Side-chain replacements in a nanobody against RsfS

The nanobody considered here covers a surface of the ribosomal silencing factor RsfS, from Bacteroidota, where a beta sheet meets a helical stretch near the end of the chain. All structures and effects described come from computer prediction, and none has been confirmed by experiment.

Target sequence: MNDKTRTLTDAIVRAMQDKKAARIVSLDLGSLDGSICDTFVICNADSTTQVAAIAAGVEEGTVKELGEKPWRVQGLDNALWVAMDYGDVMVHVFQTEMRDFYRLEELWADAPATEYTSEY

Starting nanobody: EVQLVESGGGVVQPGGSLRLSCAASGFSISDHVVYWYRQAAGIERELIASILHLDTTDYVDSVKGRFTISRDNSENTMYLQMNSLRAEDTGLYYCAAAELYSEEPETYWGQGTLVTVSS

This is the structural model for those sequences.
């Protein structure tokens, strides 16, 4: 993971922690050639209101700290699952039941993972 | 009526290729997460590939670089291109689609198509 990706990941995680997101995880997907995205940062919250607040907080935080905006965002309208594409880093903010329902972590079971706490 | 129908399975030698198709009816795959699963005998069904939000594709490590998931929204069909097949890829392959943008999403499943990799 290069310094830019680490710096961006750290800013995203800080913003998630500030918004009290649950189950914050980063996944290193760049262990295989051909990956478009090197890192996923994933979290969840129990309400769609909180999911939307987390997504807004992530964008605000990366703009404030780094001047970085996601170049694509999808899912914000109903906030059941918001994806934010920063290029090298993909952010997934799930409503809690949606994270469990889609089971995408099964694809990532062998990827190096870092877990973060939501304490402040 | 909602339906997913897989096709393209068969017998192939190691190192060979197959292309699986999954045709959807009764709903639009463009509004769904689309998946391929496989199940080897005596093992639980395994998610191997997905098309996620933003049309991002993702794969389990054992198939990365060898398998490609894709979809053609105009044909309402998704595909799994399987190259460099190995004996451990033998199994029943299922497509699935899960609703996006619903607070109570449902997952739709195909019946499966058999892939056998043997020398």
């Amino acid at each position: 993971m290069n310094d830019k990706t680490r710096t961006l990941t750290d800013a995203i995680v800080r913003a998630m922690q500030d918004k009290k997101a649950a189950r914050i995880v980063s996944l290193d997907l760049g262990s295989l050639d051909g990956s478009i995205c090197d890192t996923f940062v994933i979290c969840n919250a129990d309400s769609t209101t909180q999911v939307a607040a987390i997504a807004a907080g992530v964008e605000e935080g990366t703009v404030k700290e780094l001047g970085e905006k996601p170049w694509r965002v999808q899912g914000l309208d109903n906030a059941l699952w918001v994806a934010m594409d920063y290029g090298d880093v993909m952010v997934h903010v799930f409503q809690t039941e949606m994270r469990d329902f889609y089971r995408l972590e099964e694809l990532w079971a062998d990827a190096p993972a870092t877990e973060y706490t939501s304490e402040y | 009526e909602v339906q997913l129908v897989e096709s393209g399975g068969g017998v192939v030698q190691p190192g060979g290729s197959l292309r699986l198709s999954c045709a959807a009816s009764g709903f639009s795959i463009s509004d769904h997460v689309v998946y391929w699963y496989r199940q080897a005998a005596g093992i639980e069904r395994e998610l191997i590939a997905s098309i996620l939000h933003l049309d991002t594709t993702d794969y389990v490590d054992s198939v990365k670089g060898r398998f490609t998931i894709s979809r053609d929204n105009s044909e309402n069909t998704m595909y799994l291109q399987m190259n460099s097949l190995r004996a451990e890829d033998t199994g029943l392959y299922y497509c699935a689609a899960a609703e996006l943008y619903s607070e109570e999403p449902e997952t739709y499943w195909g019946q499966g198509t058999l892939v056998t990799v043997s020398s």

Residues are numbered sequentially along each chain, not by an antibody scheme. Each variant is made from and compared with the template, the best design so far.

The first replacement is Ser50→Tyr in the binder's CDR2 loop, where serine grazes target Leu107. Predicted affinity is much lower. No reliable complex is modelled, but the site probably lacks room for an aromatic ring.

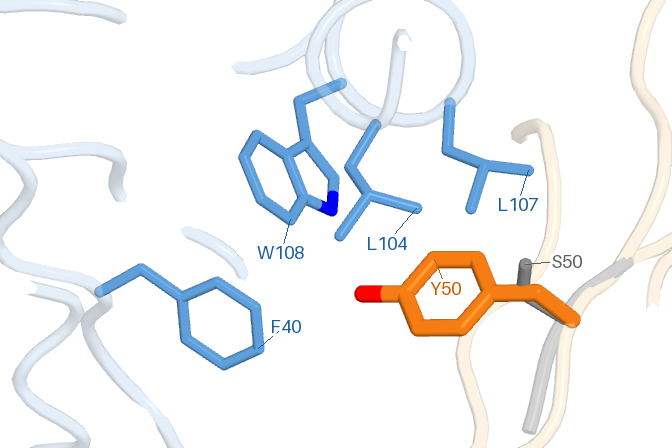
Ser50→Tyr laid onto the template's pose, with the old side chain gray, the new one orange, and target Phe40, Leu104, Leu107 and Trp108 blue. Throughout, dashed lines are the polar contacts of just the one model drawn; the description keeps to bonds found in a majority of the models.

Glu99→Ile, Ser102→Phe and Pro105→Phe come together in CDR3. The backbone of Glu99 hydrogen-bonds to target Tyr102, Ser102 brushes target Asn78, Leu80 and Met98, and Pro105 rests against target Met98 and Phe101. The predicted effect is negative. The binder's placement becomes uncertain, and no single replacement can be blamed.

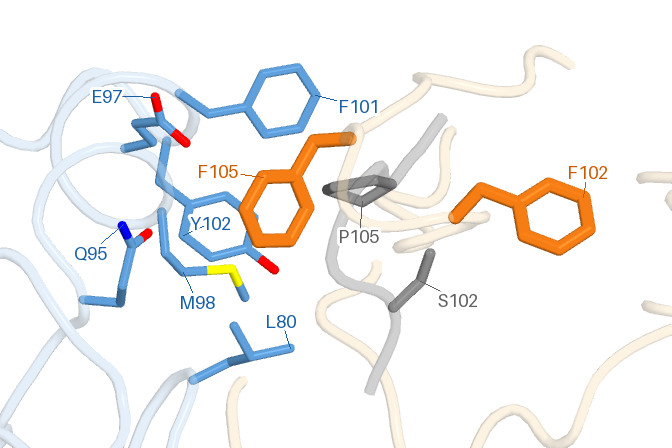
Pro105→Phe and Ser102→Phe near target Leu80, Met98, Phe101 and Tyr102.

The next variant combines Ser50→Thr, Tyr59→Ala and Pro105→Ser. The first two original residues only skim target Leu107, while the proline meets target Met98 and Phe101. The set is computed to be strongly unfavorable and yields no dependable pose. Losing proline's rigidity and nonpolar contact may contribute, though this is not isolated.

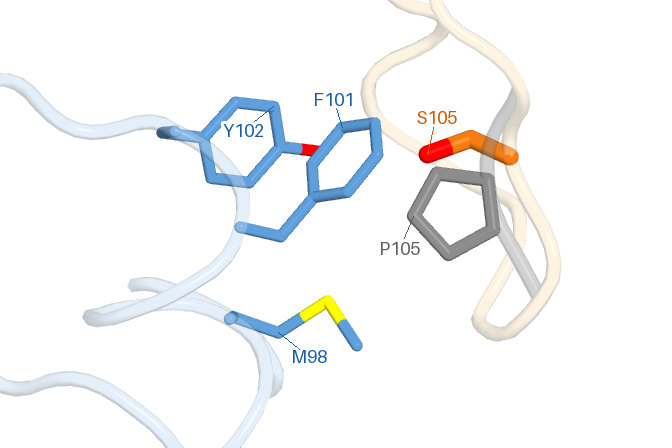
Pro105→Ser laid onto the template's pose beside target Met98, Phe101 and Tyr102.

Glu103→Ala shortens a CDR3 side chain that lies against target Leu80. Predicted affinity is lower. The new contacts are uncertain, but glutamate has a nonpolar stem, which may cover the leucine better than a methyl group can.

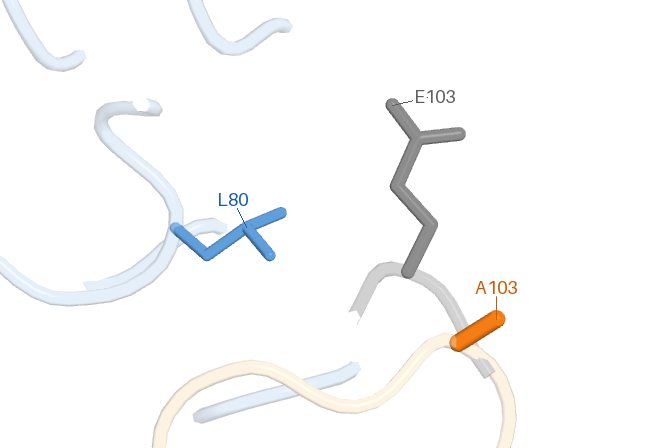
Glu103→Ala beside target Leu80.

In CDR1, Tyr35→Phe removes the hydroxyl from a residue that hydrogen-bonds to the backbone of target Tyr102. The replacement is computed to be unfavorable, leaving the pose in doubt. Because the ring remains, the missing hydrogen bond is the likely cause.

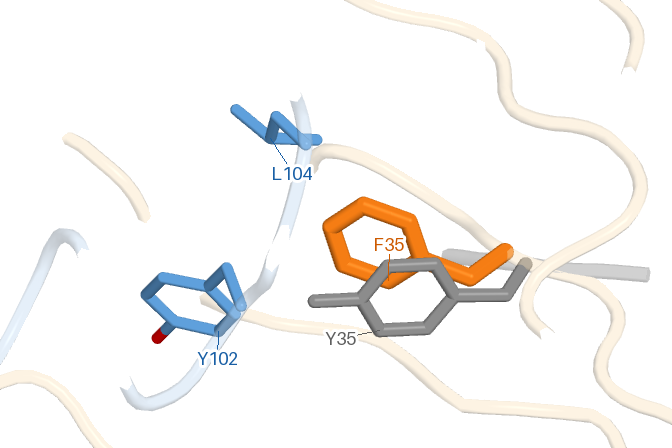
Tyr35→Phe with target Tyr102 and Leu104.

Asp58→Leu alters a CDR2 residue that sits against target Phe40, Leu107 and Trp108 and hydrogen-bonds to the tryptophan. Predicted affinity is higher, and this variant becomes the template. Leucine touches the same residues without the hydrogen bond. Stripping water from a carboxylate is costly, so removing the charge from this nonpolar patch probably outweighs the lost bond.

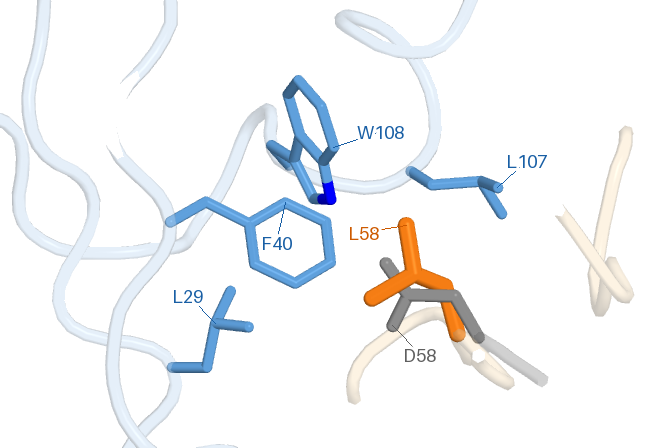
Asp58→Leu among target Leu29, Phe40, Leu107 and Trp108.

Leu54→Gln, Leu58→Phe and Ser102→Trp follow as a group. Binder Leu54 lies across target Arg72, Gln74, Ala83 and Met90, its backbone hydrogen-bonded to the first two. Leu58 occupies the patch just described, and Ser102 makes only glancing contact. The predicted effect is strongly negative, with no trustworthy pose. Added polarity on the sheet or crowding by either new ring could be responsible.

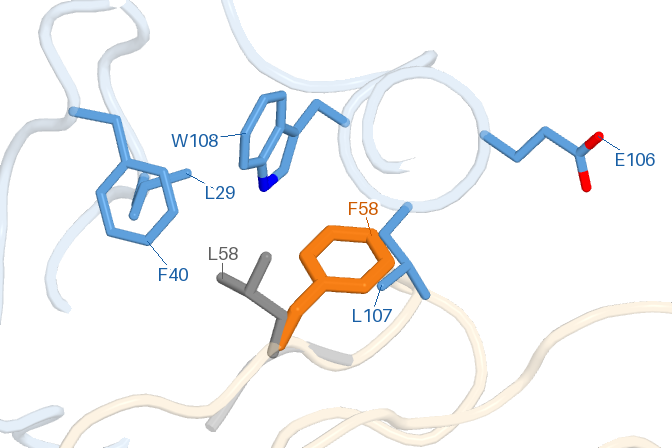
Leu58→Phe laid onto the template's pose near target Phe40, Leu107 and Trp108.

Val33→Thr changes a CDR1 residue nestled against target Trp81 and Tyr102. Predicted affinity is far lower, and the complex cannot be modelled reliably. Threonine has nearly the shape of valine, which suggests that a hydroxyl is poorly tolerated against these rings.

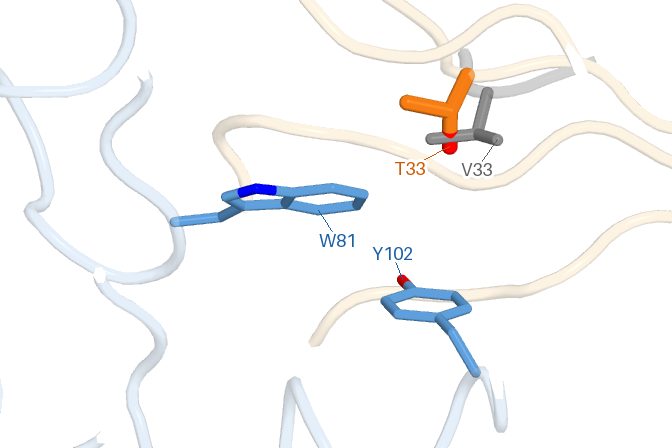
Val33→Thr with target Trp81 and Tyr102.

In CDR2, Leu52→Lys replaces a side chain touching target Phe40, Trp81 and Leu104. This is computed to be highly unfavorable. No dependable structure emerges, but lysine would presumably bury a charge among hydrophobic residues.

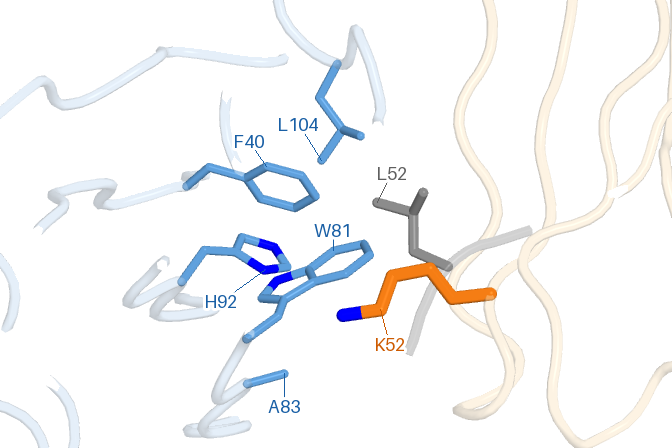
Leu52→Lys laid onto the template's pose among target Phe40, Trp81, His92 and Leu104.

Tyr101→Gly removes a CDR3 ring that contacts target Gln74 and Gly75. The tyrosine also hydrogen-bonds to Gln74 and, through its backbone, to target Asn78. Predicted affinity is essentially unchanged, and the template keeps tyrosine. Glycine only brushes target Asn78 and Leu80, so the contacts do not explain why it does as well.

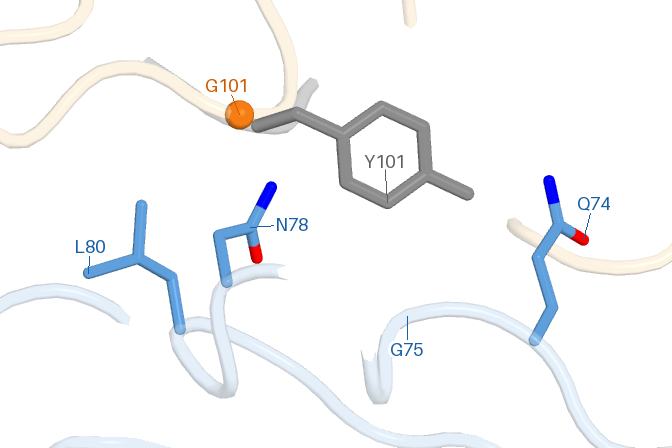
Tyr101→Gly beside target Gln74, Gly75, Asn78 and Leu80.

Val33→Met returns to the valine that meets target Trp81 and Tyr102. The predicted effect is large and negative, and the binder's position is unresolved. Methionine is nonpolar but longer. Taken with threonine, it suggests that this site needs a side chain both compact and hydrophobic.

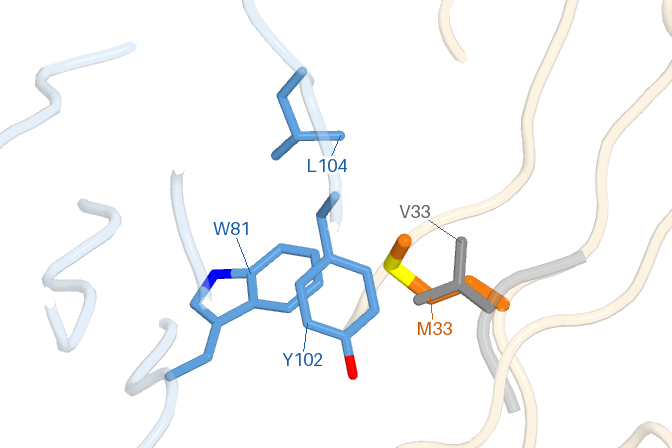
Val33→Met with target Trp81, Tyr102 and Leu104.

His53→Pro changes a CDR2 residue resting on target Trp81 and Ala83. Predicted affinity is much higher, and Pro53 joins Leu58 in the template. Proline contacts target Gln74 and Trp81, and binder Tyr101 now reaches Trp81 too. A nonpolar residue may suit this face of the sheet better than histidine does.

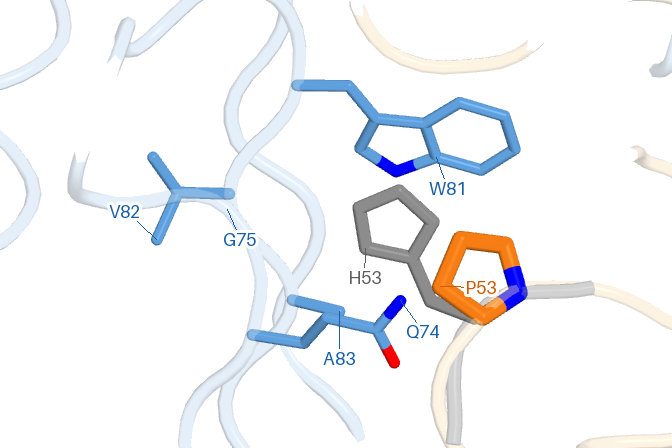
His53→Pro near target Gln74, Trp81 and Ala83.

Leu52→Ile, Pro53→Leu and Tyr101→Phe are made together. Leu52 touches target Phe40, Trp81 and Leu104, Pro53 touches target Gln74 and Trp81, and Tyr101 lies along target Gly75, Asn78 and Trp81 while hydrogen-bonding to Gln74. The combination is computed to be favorable, and all three enter the template. Ile52 gives up target Phe40, while Leu53 adds target Ala83. Binder Phe101 loses Trp81 and trades the Gln74 hydrogen bond for simple contact, but keeps its backbone bond to Asn78. Fuller nonpolar coverage of the sheet by Leu53 is a plausible reason, although the credit cannot be divided.

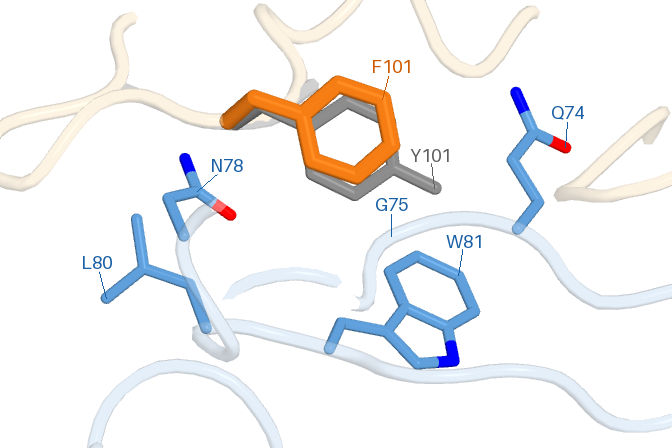
Tyr101→Phe beside target Gln74, Gly75, Asn78 and Trp81.

Another variant carries Leu54→Phe, Leu58→Val and Phe101→Ile. Leu54 spans target Arg72, Gln74, Ala83, Asp85 and Met90, Leu58 meets target Phe40, Leu107 and Trp108, and binder Phe101 lines target Gln74, Gly75 and Asn78. Predicted affinity is far lower. Phe54 adds target Val73 but loses the backbone hydrogen bonds to Arg72 and Gln74. Val58 no longer reaches Trp108, Ile101 merely grazes Asn78, and Ile52 regains Phe40. The lost backbone bonds may matter, but the replacements are not tested separately.

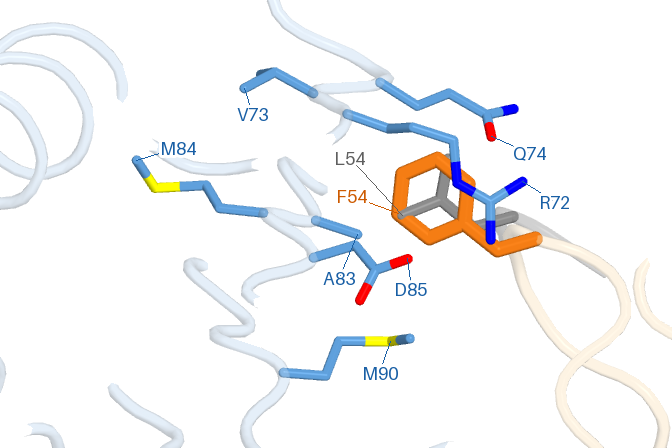
Leu54→Phe over target Arg72, Val73, Gln74, Ala83, Asp85 and Met90.

Val33→Leu, Tyr35→Leu and Glu99→Trp all involve neighbors of target Tyr102: the valine touches it and Trp81, and the other two hydrogen-bond to it. The predicted effect is strongly negative. Leu33 and Trp99 preserve their predecessors' contacts, but Leu35 loses the hydrogen bond and only skims target Leu104. CDR3 loses contacts with target Phe101, Gln74 and Gly75, while the framework gains some, including a salt bridge from binder Glu44 to target Arg103. The earlier single replacements point to extra bulk at 33 and the lost hydroxyl at 35 as possible causes.

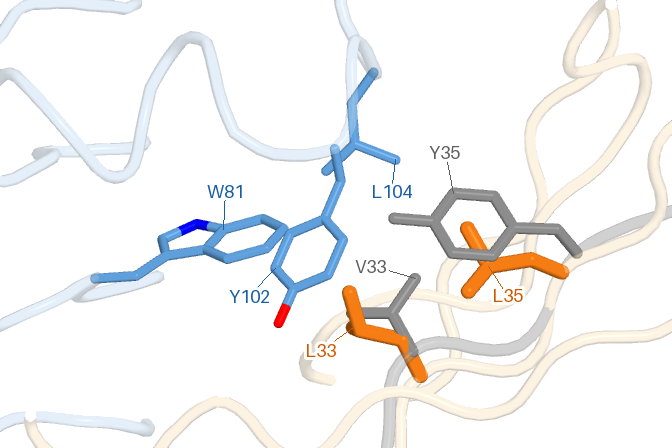
Val33→Leu and Tyr35→Leu with target Trp81, Tyr102 and Leu104.

Leu58→Gly deletes the side chain lying against target Phe40, Leu107 and Trp108. The predicted effect is neutral, and leucine stays in the template. Glycine has only faint contact with Leu107 and Trp108, while binder Thr56 picks up target Ile36 and binder Val60 leaves Leu107. Since glycine does about as well as leucine, the earlier gain probably owes more to removing aspartate than to leucine's packing.

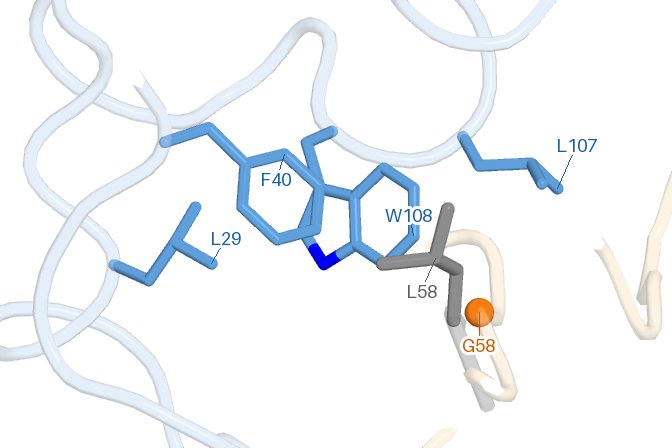
Leu58→Gly near target Leu29, Phe40, Leu107 and Trp108.

Tyr59→Leu replaces a CDR2 residue in marginal contact with target Leu107. Predicted affinity stays about the same, and the template is retained. Leucine's contact is equally marginal, as might be expected at the rim of an interface.

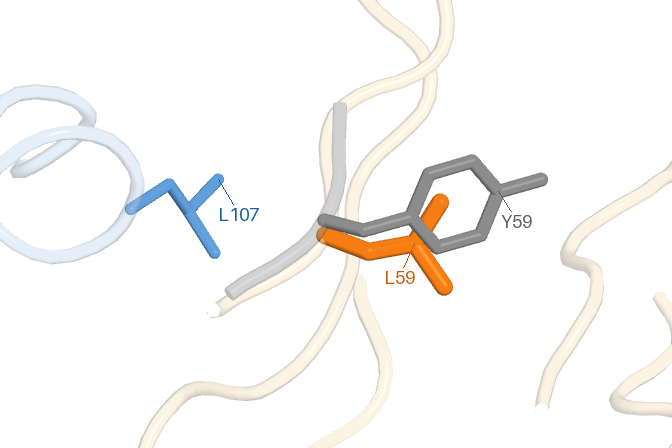
Tyr59→Leu beside target Leu107.

The best design overall carries Leu52→Ile, His53→Leu, Asp58→Leu and Tyr101→Phe. Its complex is modelled with confidence, and its predicted affinity is much higher than that of the starting nanobody.

Final sequence: EVQLVESGGGVVQPGGSLRLSCAASGFSISDHVVYWYRQAAGIERELIASIILLDTTLYVDSVKGRFTISRDNSENTMYLQMNSLRAEDTGLYYCAAAELFSEEPETYWGQGTLVTVSS

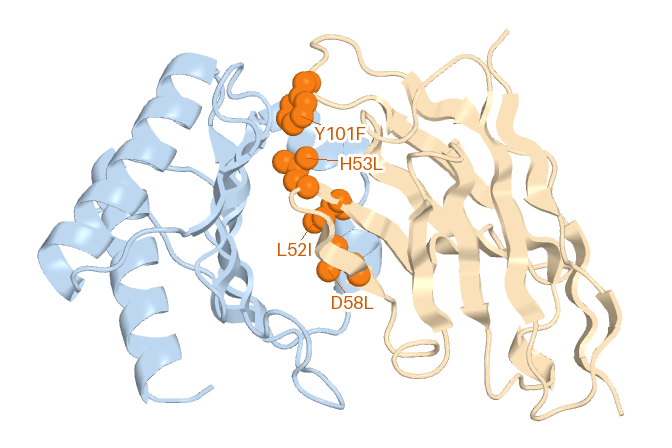
The final complex, with RsfS pale blue, the nanobody pale orange, and the side chains that differ from the start as orange spheres.

Against this target, the predictions favor closely fitted nonpolar side chains around Trp81, Tyr102 and Leu104. In the binder, that means valine at 33, leucine or isoleucine at 52, and leucine or proline rather than histidine at 53. They also favor keeping Tyr35 for its hydrogen bond to the target backbone and Glu103 against target Leu80. Binder Leu54, with its backbone bonds to the sheet, and Pro105, against the helix, appear worth keeping, although both are varied only in combinations.

Binder position 58 is predicted to do better with leucine or glycine than with aspartate, and positions 59 and 101 tolerate some change. The predictions disfavor charge against the hydrophobic patches facing binder positions 52 and 58, a polar or longer side chain at 33, and a bulky ring at 50.